# Mutating a nanobody against a periplasmic or secreted lipoprotein

A lone glutamate on a helix is the only acidic residue in this binding site, which otherwise offers hydrophobic patches, threonines, basic side chains and exposed loop backbone. The target is a periplasmic or secreted lipoprotein, possibly a single domain of it, and the binder is a nanobody.

Target sequence: MSELPPIAGRQVVKALGKIGYELDRQRGSHIILRQKAYPYRRITIPDHREVAKGTLRSIIRQAGLTMAEFKTLL

Starting nanobody: EVQLVESGGGLVQPGGSLRLSCAASGFTIAFFYLSWVRQAPGKGLEWIGRISTSGSTKYNPSLKSLVTISRDNSKNTLYLQMNSLRAEDTATYYCARAVSDKAPMSYWGQGTTVTVSS

Backbone model:
């Protein structure tokens, strides 16, 4: 069974930076990342102390990652 | 959608050479570790080697003289060159993605079958 740890939005940003995502901009409580290389995804991350688990799972999927991969990037 | 598609398998005679390809889509290979793994009929998985994000390679010591892993980032494609093939090299060959040397391989291709037979 896969488990999602409680993590902050800024931790998600750092993890995705390791696979080529970079800060595009922040709009209020939302951080927008962009991928500088193929396939050039944009991902919005809530800048919360703890990202809701459903939101986190969606972010991981949008980033083209499995849960197992994401956990090792933390 | 993340995909890995192996190709280049087929029938080859003992002593022959073969180059397998693994075309990646949905991600840029330069940000990931990529491995080749094979499975002979009725046997377990055997790790062949991997290429790191920097392009450095590491091989199964029992195979390192027979195989070379390379990549072409402009084609988003991983390669496995195999030489001096023998019957025991008959297997399905897979490429797989990991985010680091110690991470589990999570995305796998469907495999390409190599048969070494006279």
């Amino acid at each position: 069974m896969s488990e999602l740890p409680p993590i902050a939005g800024r931790q998600v940003v750092k993890a995705l930076g390791k696979i080529g995502y970079e800060l595009d901009r922040q709009r209020g409580s939302h951080i927008i990342l962009r991928q500088k290389a193929y396939p050039y995804r944009r991902i919005t991350i809530p800048d919360h102390r703890e990202v809701a688990k459903g939101t986190l799972r969606s972010i991981i999927r949008q980033a083209g990652l499995t849960m197992a991969e994401f956990k090792t990037l933390l | 959608e993340v995909q890995l598609v192996e190709s280049g398998g087929g029938l080859v005679q003992p002593g022959g050479s073969l180059r397998l390809s693994c075309a990646a889509s949905g991600f840029t290979i330069a940000f990931f570790y990529l491995s080749w793994v094979r499975q002979a009929p009725g046997k377990g998985l055997e790790w062949i080697g991997r290429i790191s994000t920097s392009g450095s390679t590491k091989y199964n010591p029992s195979l390192k003289s027979l195989v070379t892993i390379s990549r072409d980032n402009s084609k988003n494609t991983l390669y496995l060159q195999m030489n001096s093939l023998r019957a025991e090299d008959t297997a399905t060959y897979y490429c797989a993605r990991a985010v680091s040397d110690k991470a589990p391989m999570s995305y796998w291709g469907q495999g390409t079958t190599v048969t070494v037979s006279s």

Numbering runs sequentially along each chain, without an antibody scheme. The glutamate, target E69, forms a salt bridge with binder R97 in CDR3, while binder V99, A103, S106 and Y107 lie along the same helix and the loop before it. In CDR1, binder G26 and T28 meet the target loop around Y38, and binder F31 and F32 cover target I19.

All structures and binding outcomes here are computational estimates, and none has been measured. Each round makes one mutation in the template, the best nanobody so far.

## Round 1: A103->L

A103->L, in CDR3, is predicted to bind worse. Alanine rests against target T72, whereas the leucine variant cannot be placed reliably. There may be room here only for a small side chain.

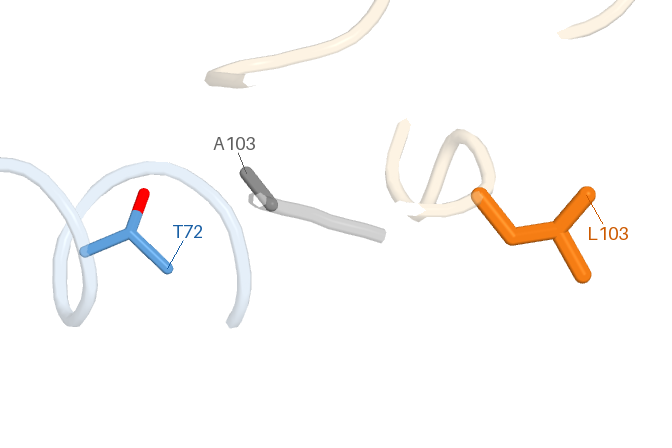
A103->L overlaid on the earlier pose near target T72, with the old side chain gray, the new one orange and target residues blue. Throughout, dashed lines are the polar contacts of just the one model drawn; the text counts only contacts that most of the models share.

## Round 2: F27->P

The CDR1 mutation F27->P is far inferior by the score. Phenylalanine only grazes target Y38 and P39, yet with proline no dependable complex emerges. Proline restricts the backbone and may distort the loop that positions neighboring binder residues.

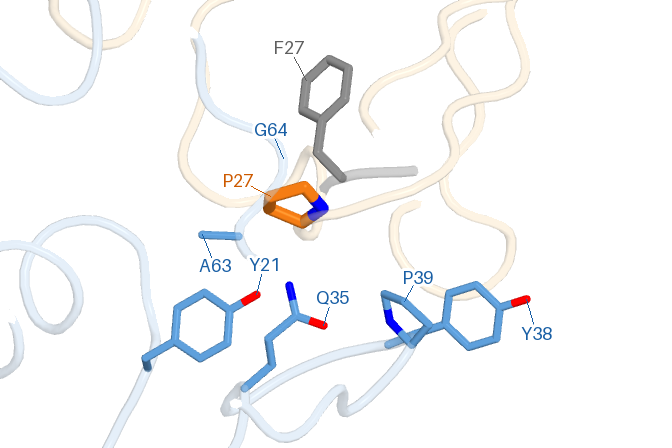
F27->P, with target Y38 and P39 among the surrounding residues.

## Round 3: V99->Y

With V99->Y in CDR3, predicted binding is much worse. Valine sits against target E69 and L73, while the tyrosine variant has no trustworthy placement. Its ring is plausibly too large for this spot on the helix.

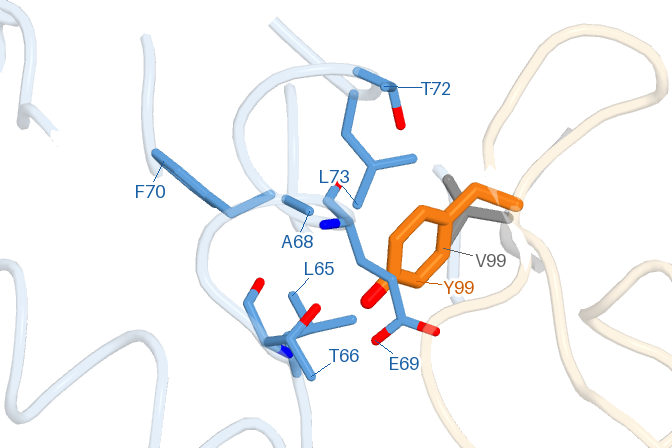
V99->Y overlaid on the earlier pose, near target E69, T72 and L73.

## Round 4: V99->N

V99->N is also far inferior by the score. Valine's fit against target E69 and L73 gives way to an uncertain pose. Asparagine is close to valine in size but polar, so the two rounds suggest a need for something both compact and nonpolar.

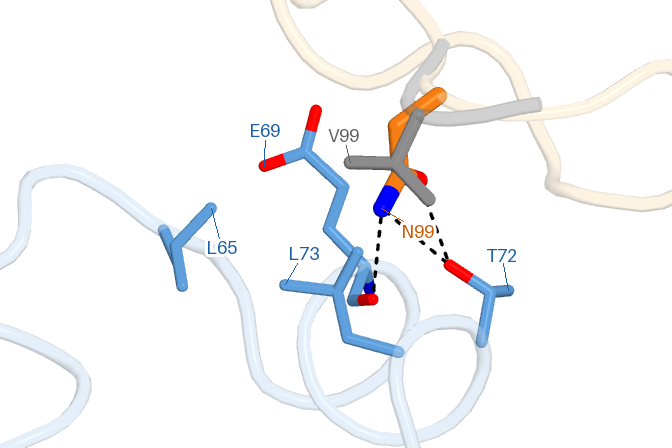
V99->N with target L65, E69, T72 and L73.

## Round 5: F31->Y

F31->Y, in CDR1, is predicted to bind better and becomes the template. The ring keeps its contacts with target I19 and G20 and now also reaches K36. The added hydroxyl may suit the polar edge of this hydrophobic patch.

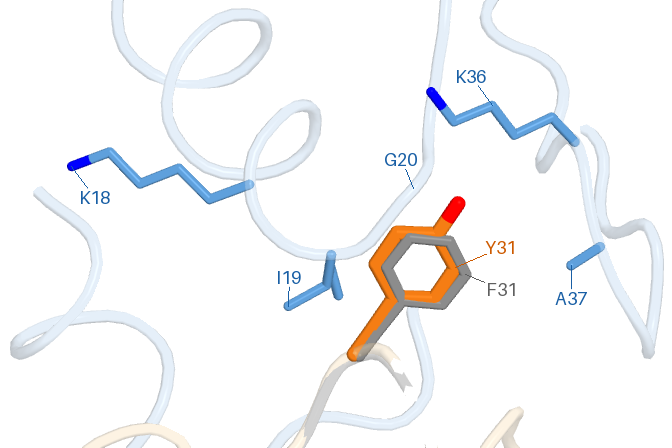
F31->Y near target I19, G20 and K36.

## Round 6: Y31->E

Y31->E is far inferior to the new template by the score. Tyrosine touches target I19, G20 and K36, but the glutamate variant finds no convincing pose. Although target lysines lie nearby, a carboxylate is probably a poor cover for I19.

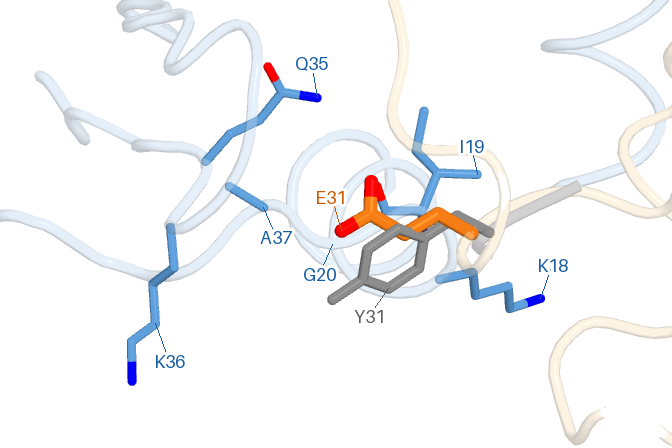
Y31->E near target K18, I19, G20 and K36.

## Round 7: F32->Y

Next door in CDR1, F32->Y is predicted to bind worse. In the template, phenylalanine contacts target I19 and L65. Tyrosine keeps only I19, although binder Y107 gains a contact with target E69. A hydroxyl seems less welcome between these hydrophobic side chains than at position 31.

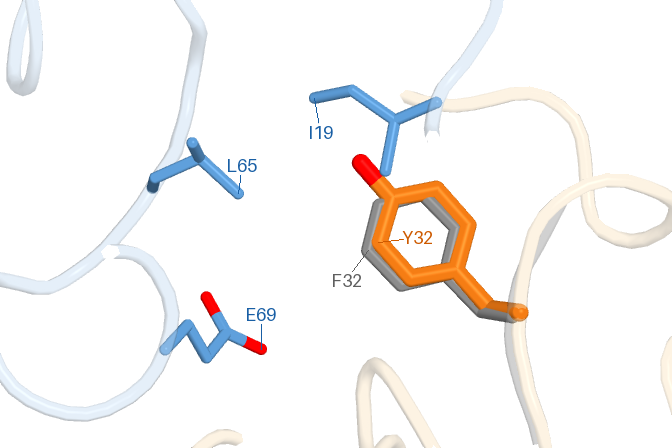
F32->Y with target I19, L65 and E69.

## Round 8: Y107->K

Y107->K, in CDR3, is superior by the score and joins Y31 in the template. Tyrosine leans on target T66, whereas lysine only brushes T66 and E69. Direct contacts do not explain the gain, though longer-range attraction to the glutamate may contribute.

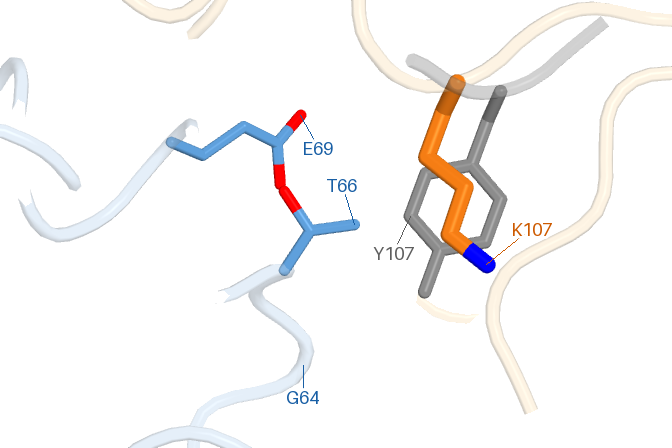
Y107->K with target G64, T66 and E69.

## Round 9: Y31->I

Predicted binding worsens with Y31->I. In the current template tyrosine covers target I19 and G20, but isoleucine reaches only I19. Binder T28, F32 and V99 also lose their respective contacts with target A37, I19 and T72, suggesting that the flat ring helps seat the wider interface.

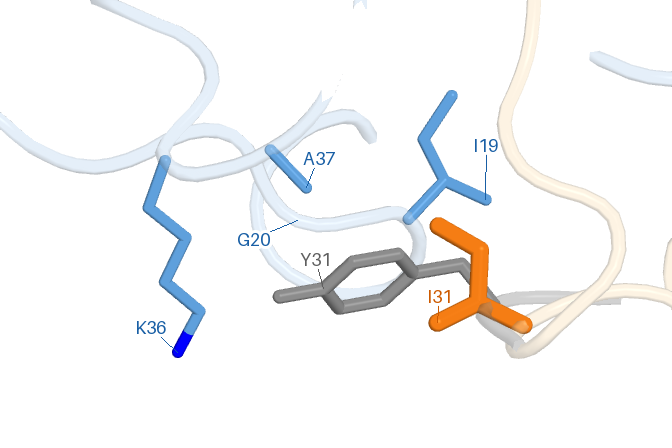
Y31->I with target I19, G20, K36 and A37.

## Round 10: R97->G

R97->G, at the base of CDR3, is predicted to bind far worse. Arginine pairs with target E69 and donates a hydrogen bond to the backbone of target G64. Glycine has no side chain for either job, and the variant's placement becomes uncertain.

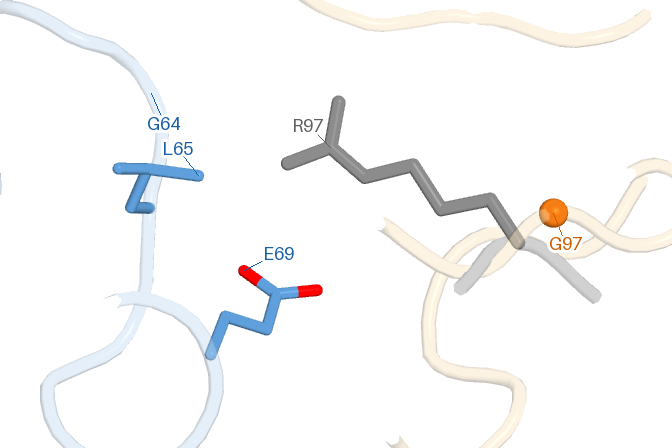
R97->G with target G64, L65 and E69.

## Round 11: A98->S

A98->S leaves the score essentially unchanged, and the template keeps alanine. Neither residue makes a consistent target contact from this CDR3 position, which probably explains why a small polar addition is tolerated.

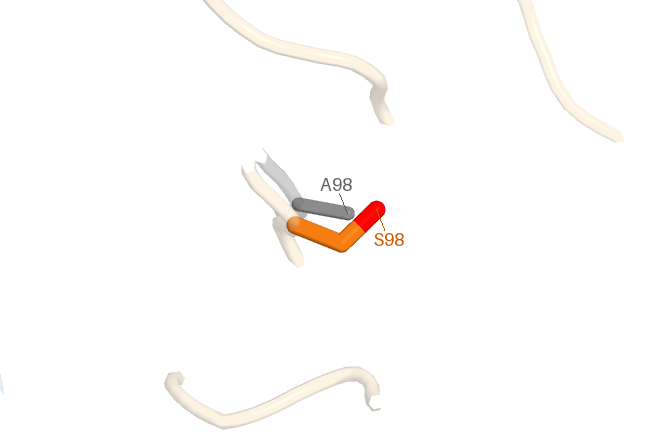
A98->S, with no target residue close enough to be drawn.

## Round 12: Y31->N

By the score, Y31->N is far inferior. Asparagine still touches target I19 and adds a hydrogen bond to its backbone, but it gives up target G20, and binder V99 loses target T72. The new bond apparently cannot make up for the missing aromatic surface.

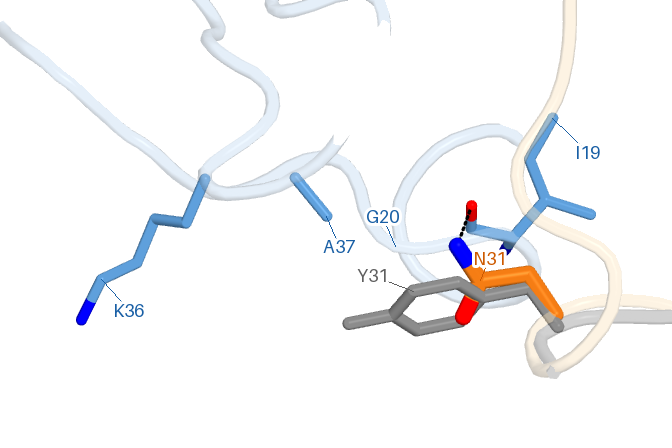
Y31->N with target I19, G20, K36 and A37.

## Round 13: G26->M

G26->M, in CDR1, is predicted to bind better and is carried forward with Y31 and K107. The binder backbone here keeps its hydrogen bonds to target Y38 and R41, and the new side chain lies against target P39. Flexible methionine seems to add nonpolar contact without disturbing those bonds.

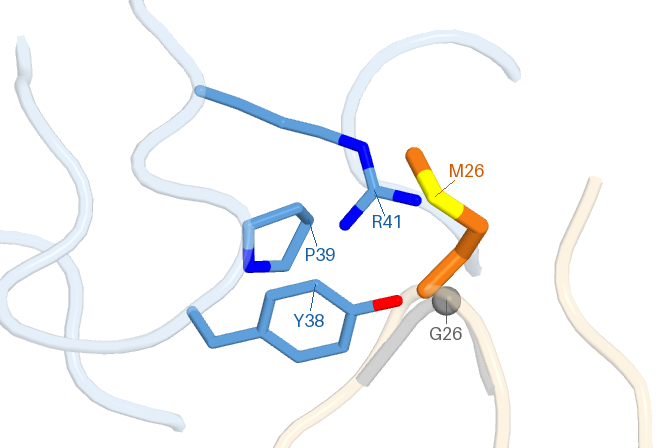
G26->M with target Y38, P39 and R41.

## Round 14: R97->Q

R97->Q is far inferior by the score. Where arginine links target G64 and E69, glutamine yields no reliable arrangement. It can donate hydrogen bonds, but probably lacks the necessary reach and charge.

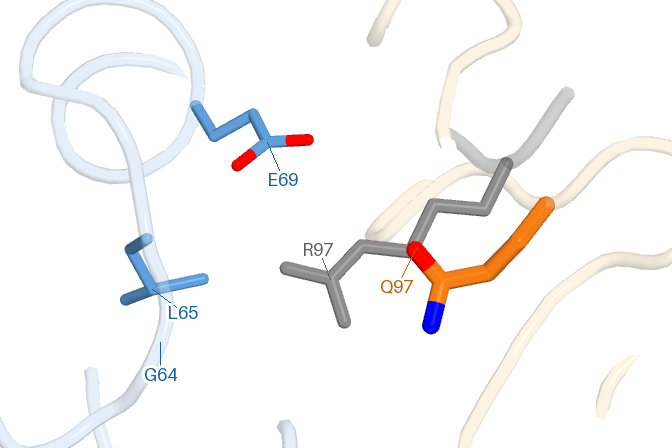
R97->Q with target G64, L65 and E69.

## Round 15: T28->L

The CDR1 mutation T28->L is predicted to bind worse. Leucine still touches target A37 but loses both the side-chain and main-chain hydrogen bonds to the backbone of target Y38. Binder M26 also loses its bond to Y38 and its contact with P39, and binder A103 parts from target T72. Threonine's hydroxyl may help hold the two loops in register.

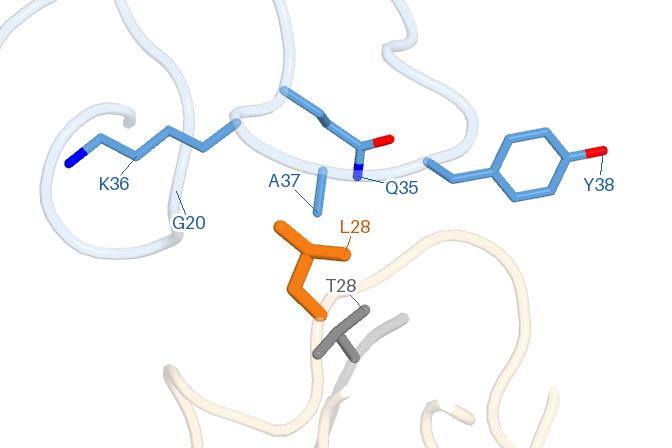
T28->L near target K36, A37 and Y38.

## Round 16: R97->K

With R97->K, predicted binding is far worse. Lysine preserves the salt bridge to target E69 but loses the hydrogen bond to target G64, and binder V99 no longer meets target T72. Charge alone appears insufficient: arginine's broad guanidinium group can serve both partners at once.

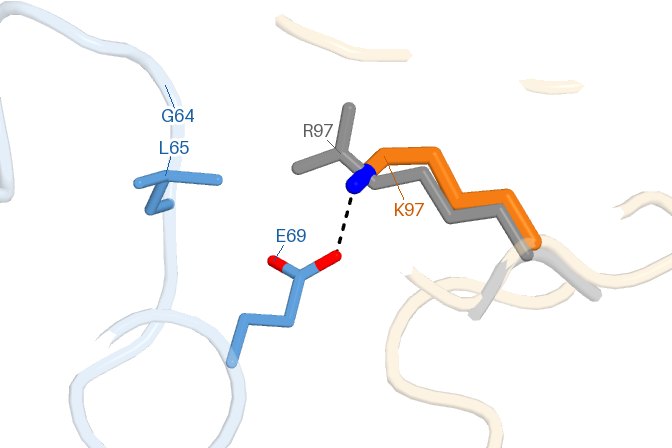
R97->K with target G64, L65 and E69.

## Round 17: M26->V

M26->V is far inferior by the score. The backbone hydrogen bonds to target Y38 and R41 survive, but the contact with P39 disappears. Glycine lacks that contact too, so such a large drop may also reflect strain from valine's branching near the backbone.

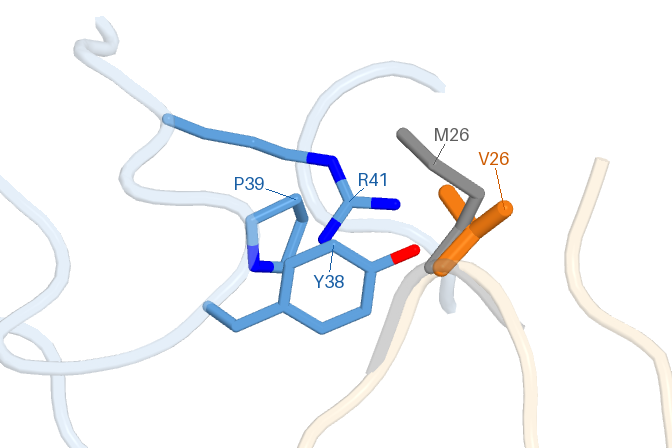
M26->V with target Y38, P39 and R41.

## The final design and what this target wants

The best design is G26->M + F31->Y + Y107->K. It is predicted to bind far better than the starting nanobody, and its interface is modelled with confidence.

Final nanobody: EVQLVESGGGLVQPGGSLRLSCAASMFTIAYFYLSWVRQAPGKGLEWIGRISTSGSTKYNPSLKSLVTISRDNSKNTLYLQMNSLRAEDTATYYCARAVSDKAPMSKWGQGTTVTVSS

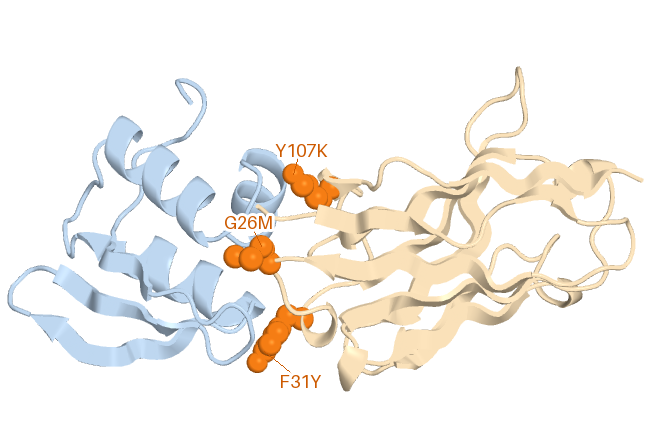
The final complex, with the target pale blue, the binder pale orange and the side chains of G26->M + F31->Y + Y107->K as orange spheres.

In CDR3, the predictions favor arginine at 97, bridging target E69 and the backbone of G64. Along the target helix they favor compact nonpolar residues: valine at 99 against E69, T72 and L73, and alanine at 103 against T72. Lysine is preferred to tyrosine at 107, despite little direct contact. In the final model, binder S106 hydrogen-bonds to target E69 and framework V2 touches target G64, but neither position is tested.

In CDR1, the predictions favor aromatic rings over target I19, with tyrosine at 31 and phenylalanine at 32. Beside the target loop, they favor threonine at 28, bonded to the backbone of Y38, and methionine at 26, long enough to reach P39.

They disfavor valine at 26, proline at 27, leucine at 28, the nonaromatic residues tried at 31, a hydroxyl on the ring at 32, bulk or polarity at 99, and leucine at 103. Every replacement tried for R97 is predicted to bind far worse, even the one that keeps its charge.